User: The target is the putative ovule protein from lamiids.

Target sequence: MSLDKERGLLYSGSWDKTLKVWRLSDSKCLESINAHQDAINSVVVGFDGLVFTGSADGTVKAWRRELVGNSAKHVLVETLLKQDNAVTSLAVNAAAATVYAGSSDGLVNFWERQKHFLEYGGALRGHKLAVLCVALLVIWY

Starting minibinder: SREELIRTVSKEALKLFRKIEKIKGMREGSVEVPFEDGSIMSLHLKKLKPGEYAASVEIEDPDGNKQLHVFIIEFRKRKHN

Modelled complex:
Amino acid sequence: MSLDKERGLLYSGSWDKTLKVWRLSDSKCLESINAHQDAINSVVVGFDGLVFTGSADGTVKAWRRELVGNSAKHVLVETLLKQDNAVTSLAVNAAAATVYAGSSDGLVNFWERQKHFLEYGGALRGHKLAVLCVALLVIWY
Amino acid sequence: SREELIRTVSKEALKLFRKIEKIKGMREGSVEVPFEDGSIMSLHLKKLKPGEYAASVEIEDPDGNKQLHVFIIEFRKRKHN
């Protein structure tokens, strides 16, 4: 699950392939989106109003909340990754405008914000183990 | 526990960070940390860019099962520290 405190929203991804958007104030389900072809393993609130989803279907998708008619809905902005191996975990460094995706092949791919798109930045390599979790830590010294 | 993992990773990563930043041209370092339950944590810290590092953390339990965690770490200096 991932929290957007500014908007008062909670995001949940399910093994049933749906992305659900909840209002924090009353726990009402505002949206249920058929987001992926397989289980959603990770959902993270990003930057520039983006939310990212990673799935066992091997894709990473970026979503943005937009006004559609007189209601707000999340729309697919971009599919960042298409691969055979499952996406297991996502992390965001909002200060660097970067999203990281860990995969079952041991790679961590990442994308950096550009003016109108997210640019593939490369992969962190060195392991054959599936990435169980990727996370951001801030360490003050 | 996850809290214990993060605490240990933070502590060991900071030690490695100080070594890497002290030595000209050094970009990475490693450490192995045994836990009381017989598990071993292998941490490999690699510099991505100034102030940003990747910590690849492999944990092997006493039965030989392995897990891989990756931490993207930002080191920030306190102004009055």

Every structure and binding effect discussed here is a computational prediction, not a measurement.

Round 1 swaps binder F to Q at position 75 and R to K at position 76. Can this variant out-bind the starting design?

Model: No, it is predicted to fall short. Both positions lie on the binder's fourth strand. F75 rests against target I139 and Y141, whereas Q75 keeps only Y141, and binder L14 loses its contact with that tyrosine. K76 retains the arginine's contacts, so the missing ring is the likelier cause. The start remains the working design.

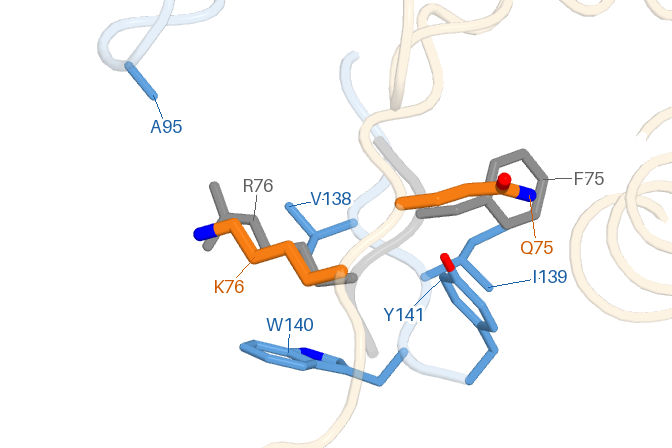
F to Q at 75 and R to K at 76, with old side chains gray, new ones orange, and target residues including I139, W140 and Y141 blue. Throughout, dashed lines are the polar contacts of just the one model drawn; the text follows the consensus of the predictions, so the two can differ.

User: Round 2 swaps E to F at position 52 and I to K at position 72. Does the binder lose affinity?

Model: Yes, predicted affinity drops sharply. Binder E52, on the third strand, hydrogen-bonds to target Y100, while I72, on the fourth, lies against target Y100 and L136. The variant yields no reliable bound structure. A charge in that hydrophobic spot may be responsible, but the swaps aren't separated.

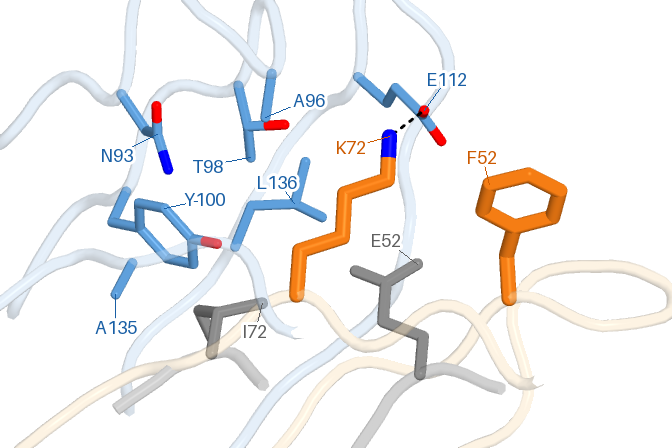
E to F at 52 and I to K at 72, near target Y100 and L136.

User: Round 3 swaps V to T at position 70 and R to Y at position 76. Would adopting it improve our hit?

Model: No, it is a large predicted setback. On the binder's fourth strand, V70 touches target V108, and R76 lies along target V138 and W140. The variant can't be placed with confidence, so contacts can't say whether the polar threonine, the bulky tyrosine or both are at fault.

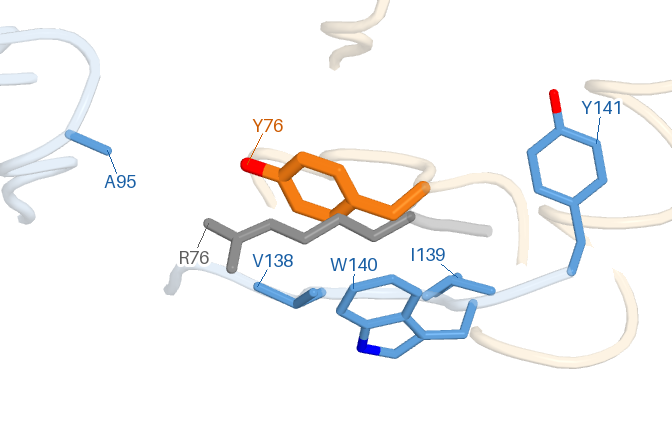
R to Y at 76, beside target V138 and W140.

User: Round 4 swaps I to V at position 72 and F to H at position 75. How does binding shift, if at all?

Model: The prediction shifts downward. Binder V72 still meets target Y100 and L136, H75 still meets target I139 and Y141, and binder A54 adds a contact with target L124. These contacts don't explain the loss; perhaps smaller or more polar side chains fill the same sites less well.

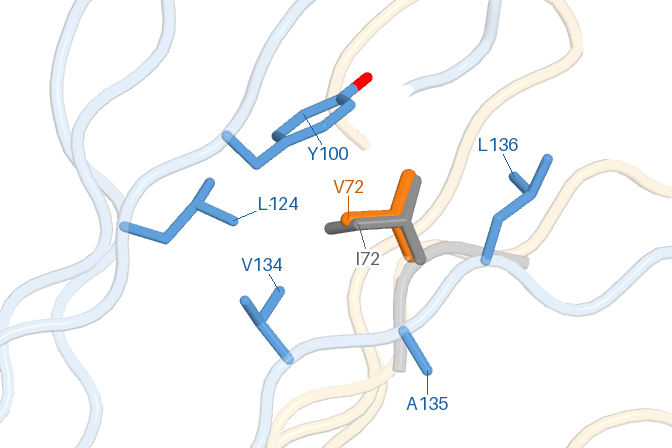
I to V at 72, with target Y100, L124 and L136.

User: Round 5 swaps K to I at position 77. Should I prioritize it when choosing binders to make?

Model: There's no particular reason to, as predicted binding is about the same. At this end of the binder's fourth strand, either side chain leans on target Y141, suggesting the lysine's charge matters little. The working design is still the start.

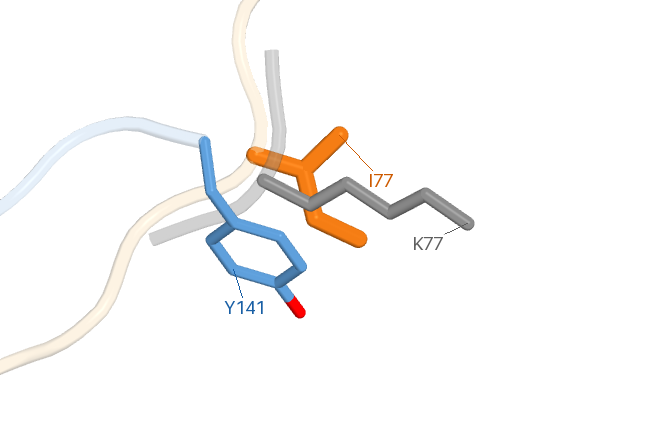
K to I at 77, next to target Y141.

User: Round 6 swaps E to L at position 74 and R to K at position 76. Can it out-bind the working design?

Model: Yes, it is predicted to. Binder E74, on the fourth strand, hydrogen-bonds to target N93; L74 instead nestles against target L136 and V138, keeping the backbone bonds. K76 preserves the arginine's contacts, and binder V70 gains target V131. Leucine's match to its nonpolar neighbours plausibly explains the gain, though neither swap is tested alone. Both enter the working design.

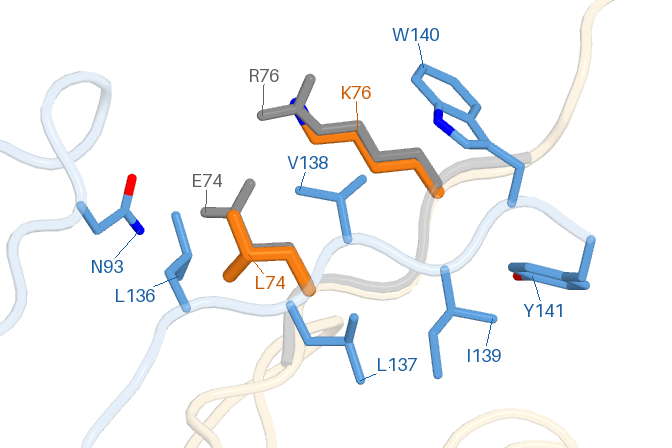
E to L at 74 and R to K at 76, with target N93, L136, V138 and W140.

User: Round 7 swaps Q to I at position 67 and F to D at position 75. Does this variant lose affinity?

Model: Yes, the computed loss is large. On the binder's fourth strand, Q67 touches target L132, and F75 covers target I139 and Y141. No dependable pose emerges for the variant. Aspartate seems ill suited to that hydrophobic surface, although the swap at 67 may contribute.

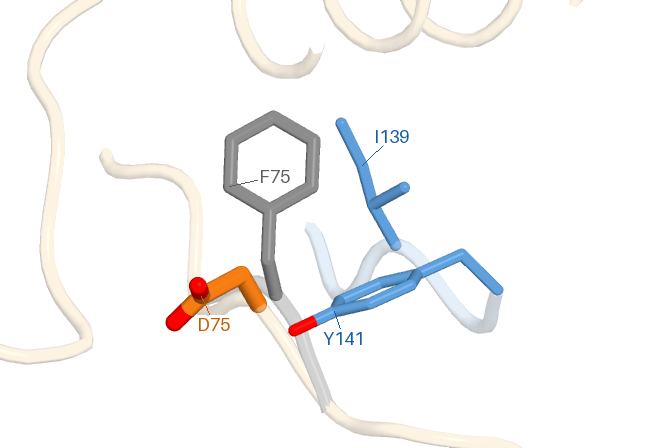
F to D at 75, beside target I139 and Y141.

User: Round 8 swaps L to Q at position 68. Would switching to it improve our hit?

Model: Yes, it is a predicted improvement. Binder L68, early in the fourth strand, sits against the target loop around H127 and L129. Q68 keeps most of that packing and hydrogen-bonds to the backbone of both residues. Its amide probably satisfies polar groups that leucine cannot. Binder S42 and S56 also gain backbone hydrogen bonds with target H127, while binder K66 leaves target L129. Q68 joins the working design.

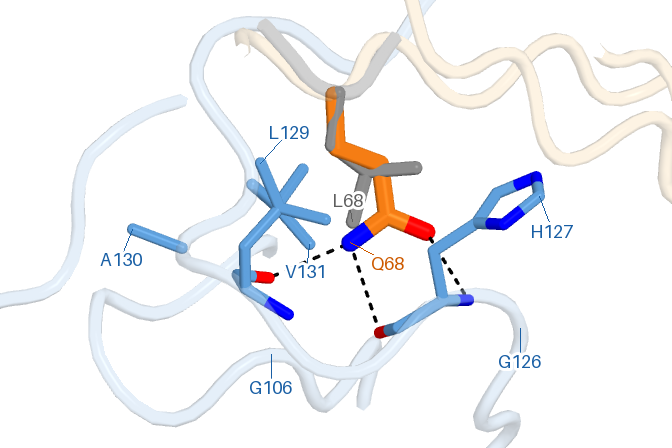
L to Q at 68, among target H127, L129, A130 and V131.

User: Round 9 swaps I to Q at position 73 and K to I at position 77. Does binding move either way?

Model: Predicted binding moves far downward. Binder Q73, on the fourth strand, touches target L137 and I139 just as isoleucine does, and I77 stays on target Y141, so the partners are unchanged. Because the swap at 77 is neutral alone in round 5, the likely problem is a polar amide against two greasy side chains.

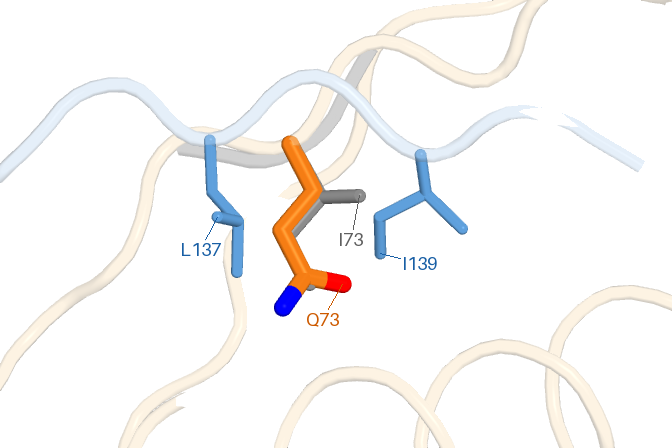
I to Q at 73, with target L137 and I139.

User: Round 10 swaps L to Q at position 74. Does it deserve priority?

Model: No, deprioritize it, since modelled binding falls. Binder Q74 keeps the backbone bonds to target L137 and I139 but loses leucine's packing against target L136 and V138. Together with round 6, this suggests the site prefers a nonpolar side chain to either glutamate or glutamine. L74 stays.

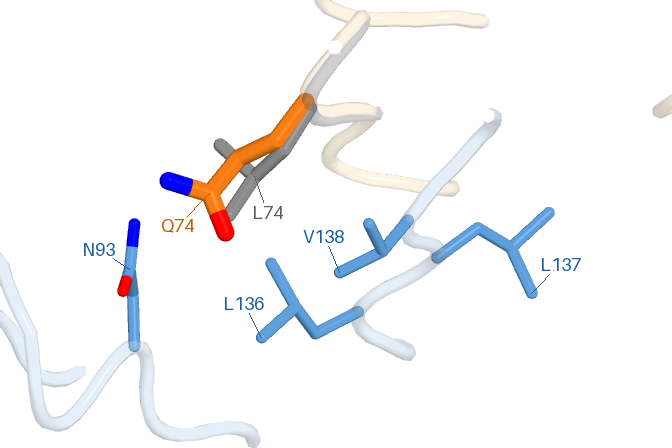
L to Q at 74, near target N93, L136 and V138.

User: Round 11 swaps I to V at position 6. Can it beat the working design?

Model: No, the prediction is a tie. Binder I6, on the first helix, contacts target L137, which the shorter valine only grazes. That contact appears to contribute little, and I6 stays.

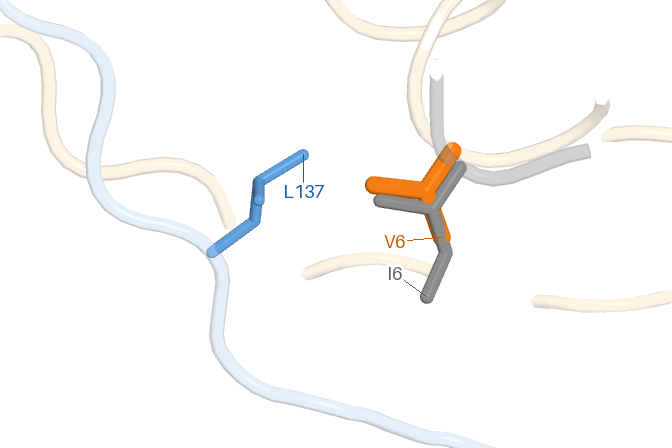
I to V at 6, beside target L137.

User: Round 12 swaps Q to H at position 68. Does that cost affinity?

Model: Yes, affinity is predicted to fall. Binder H68 keeps the loop packing and adds target G106, but its side chain bonds only to the backbone of target L129, no longer H127. Binder S42 and S56 also lose their backbone bonds with target H127. The rigid ring probably cannot reproduce glutamine's bonding geometry, and Q68 stays.

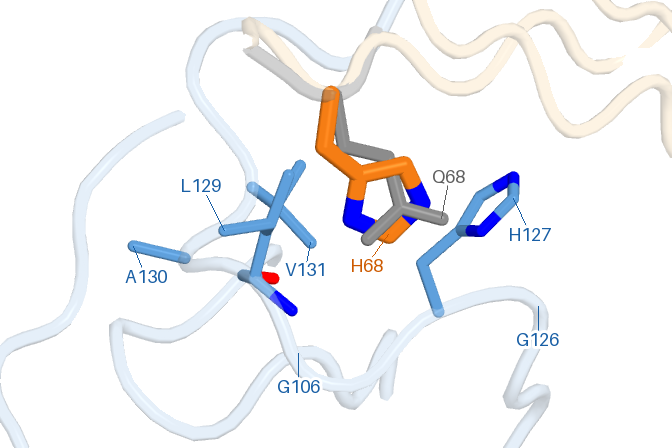
Q to H at 68, with target G106, H127 and L129.

User: Round 13 swaps L to N at position 48 and I to R at position 72. Would taking this variant improve our hit?

Model: No, the modelled setback is large. Binder L48, on the second strand, rests on target L124, which N48 scarcely reaches. R72 keeps isoleucine's partners and adds a hydrogen bond to target Y100, a salt bridge with E112, and packing against F110 and L124. Meanwhile, binder E52 and S42 lose their hydrogen bonds to the target. Burying a charge may cost more than the new contacts repay, though the loss at 48 could also matter.

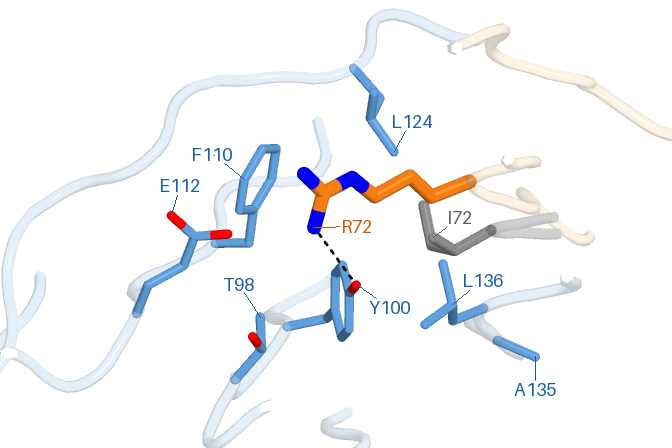
I to R at 72, among target Y100, F110, E112, L124 and L136.

User: Round 14 swaps S to F at position 56 and D to K at position 63. Which way does binding shift, if any?

Model: It shifts upward in the prediction. Binder S56, on the third strand, packs only against target G126; F56 spreads across L124, R125 and G126 while keeping the backbone bond with target H127. Binder K46 also gains a hydrogen bond to the backbone of target R125. Position 63, in a binder loop, has no stable target contact before or after, so the ring's wider coverage is the likelier, though unproven, cause. Both swaps enter the working design.

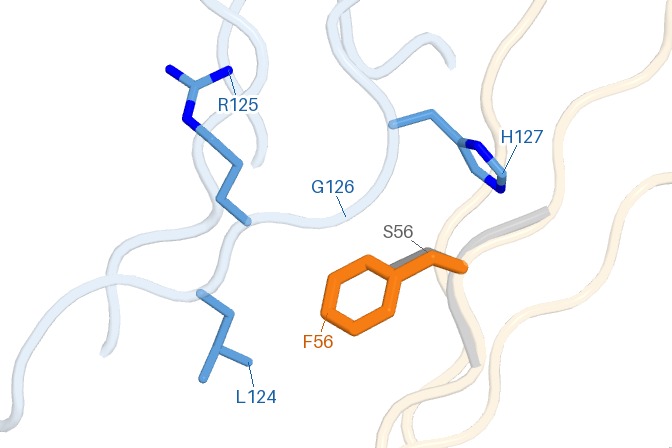
S to F at 56, alongside target L124, R125, G126 and H127.

User: Round 15 swaps F to V at position 17 and E to R at position 52. Should I prioritize making it?

Model: No, binding is expected to fall. Binder F17 reaches target Y141 from the first helix, while V17 makes no lasting contact. Binder R52 loses glutamate's hydrogen bond and merely brushes target A96 and Y100. Contacts around target H127 also rearrange, and either swap could account for the decline.

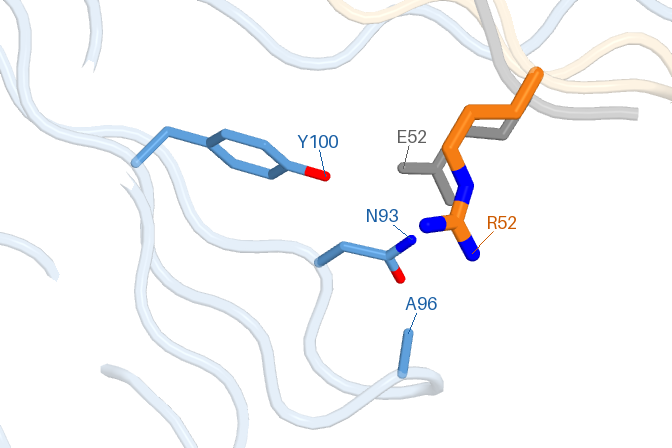
E to R at 52, near target N93, A96 and Y100.

User: Round 16 swaps E to V at position 52. Can it out-bind the working design?

Model: No, they tie in predicted binding. Binder V52 gives up the hydrogen bond to target Y100 and forms no steady replacement, so that bond seems dispensable. This points toward positions 72 and 17 in rounds 2 and 15, although phenylalanine or arginine at 52 could carry its own penalty. E52 stays.

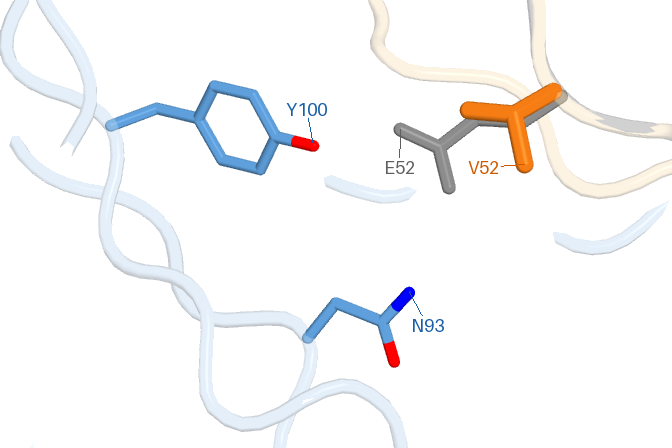
E to V at 52, with target N93 and Y100.

User: Which design comes out best overall?

Model: The working design from round 14, predicted to bind far better than the start. It carries S to F at position 56, D to K at 63, L to Q at 68, E to L at 74 and R to K at 76.

Final sequence: SREELIRTVSKEALKLFRKIEKIKGMREGSVEVPFEDGSIMSLHLKKLKPGEYAAFVEIEDPKGNKQQHVFIILFKKRKHN

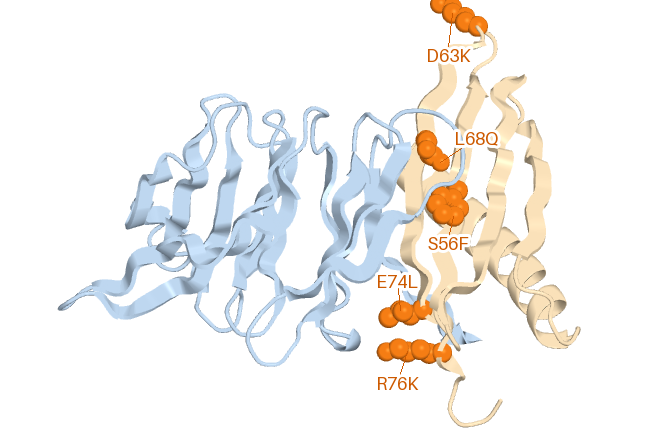
The whole final complex, with the target pale blue, the binder pale orange and side chains that differ from the start as orange spheres.

User: What does this target want from a binder?

Model: The predictions favor a strand that pairs backbone to backbone with target L132 through Y141, using binder positions 68, 70, 72, 74 and 76, plus 78 just beyond it. Its middle does best with hydrophobic side chains: valine at 70, isoleucine at 72 and 73, leucine at 74 and phenylalanine at 75, though much of that evidence comes from paired swaps.

Around the target's H127 loop, they favor glutamine at binder position 68 to hydrogen-bond with the backbone, and probably an aromatic ring at 56. Binder F17 and L48 look worth keeping, while 6, 52 and 77 tolerate the single swaps tried, and lysine can serve at 76.

They argue against polar or charged side chains at 70 and 72 through 75, even when, like arginine at 72, these add contacts.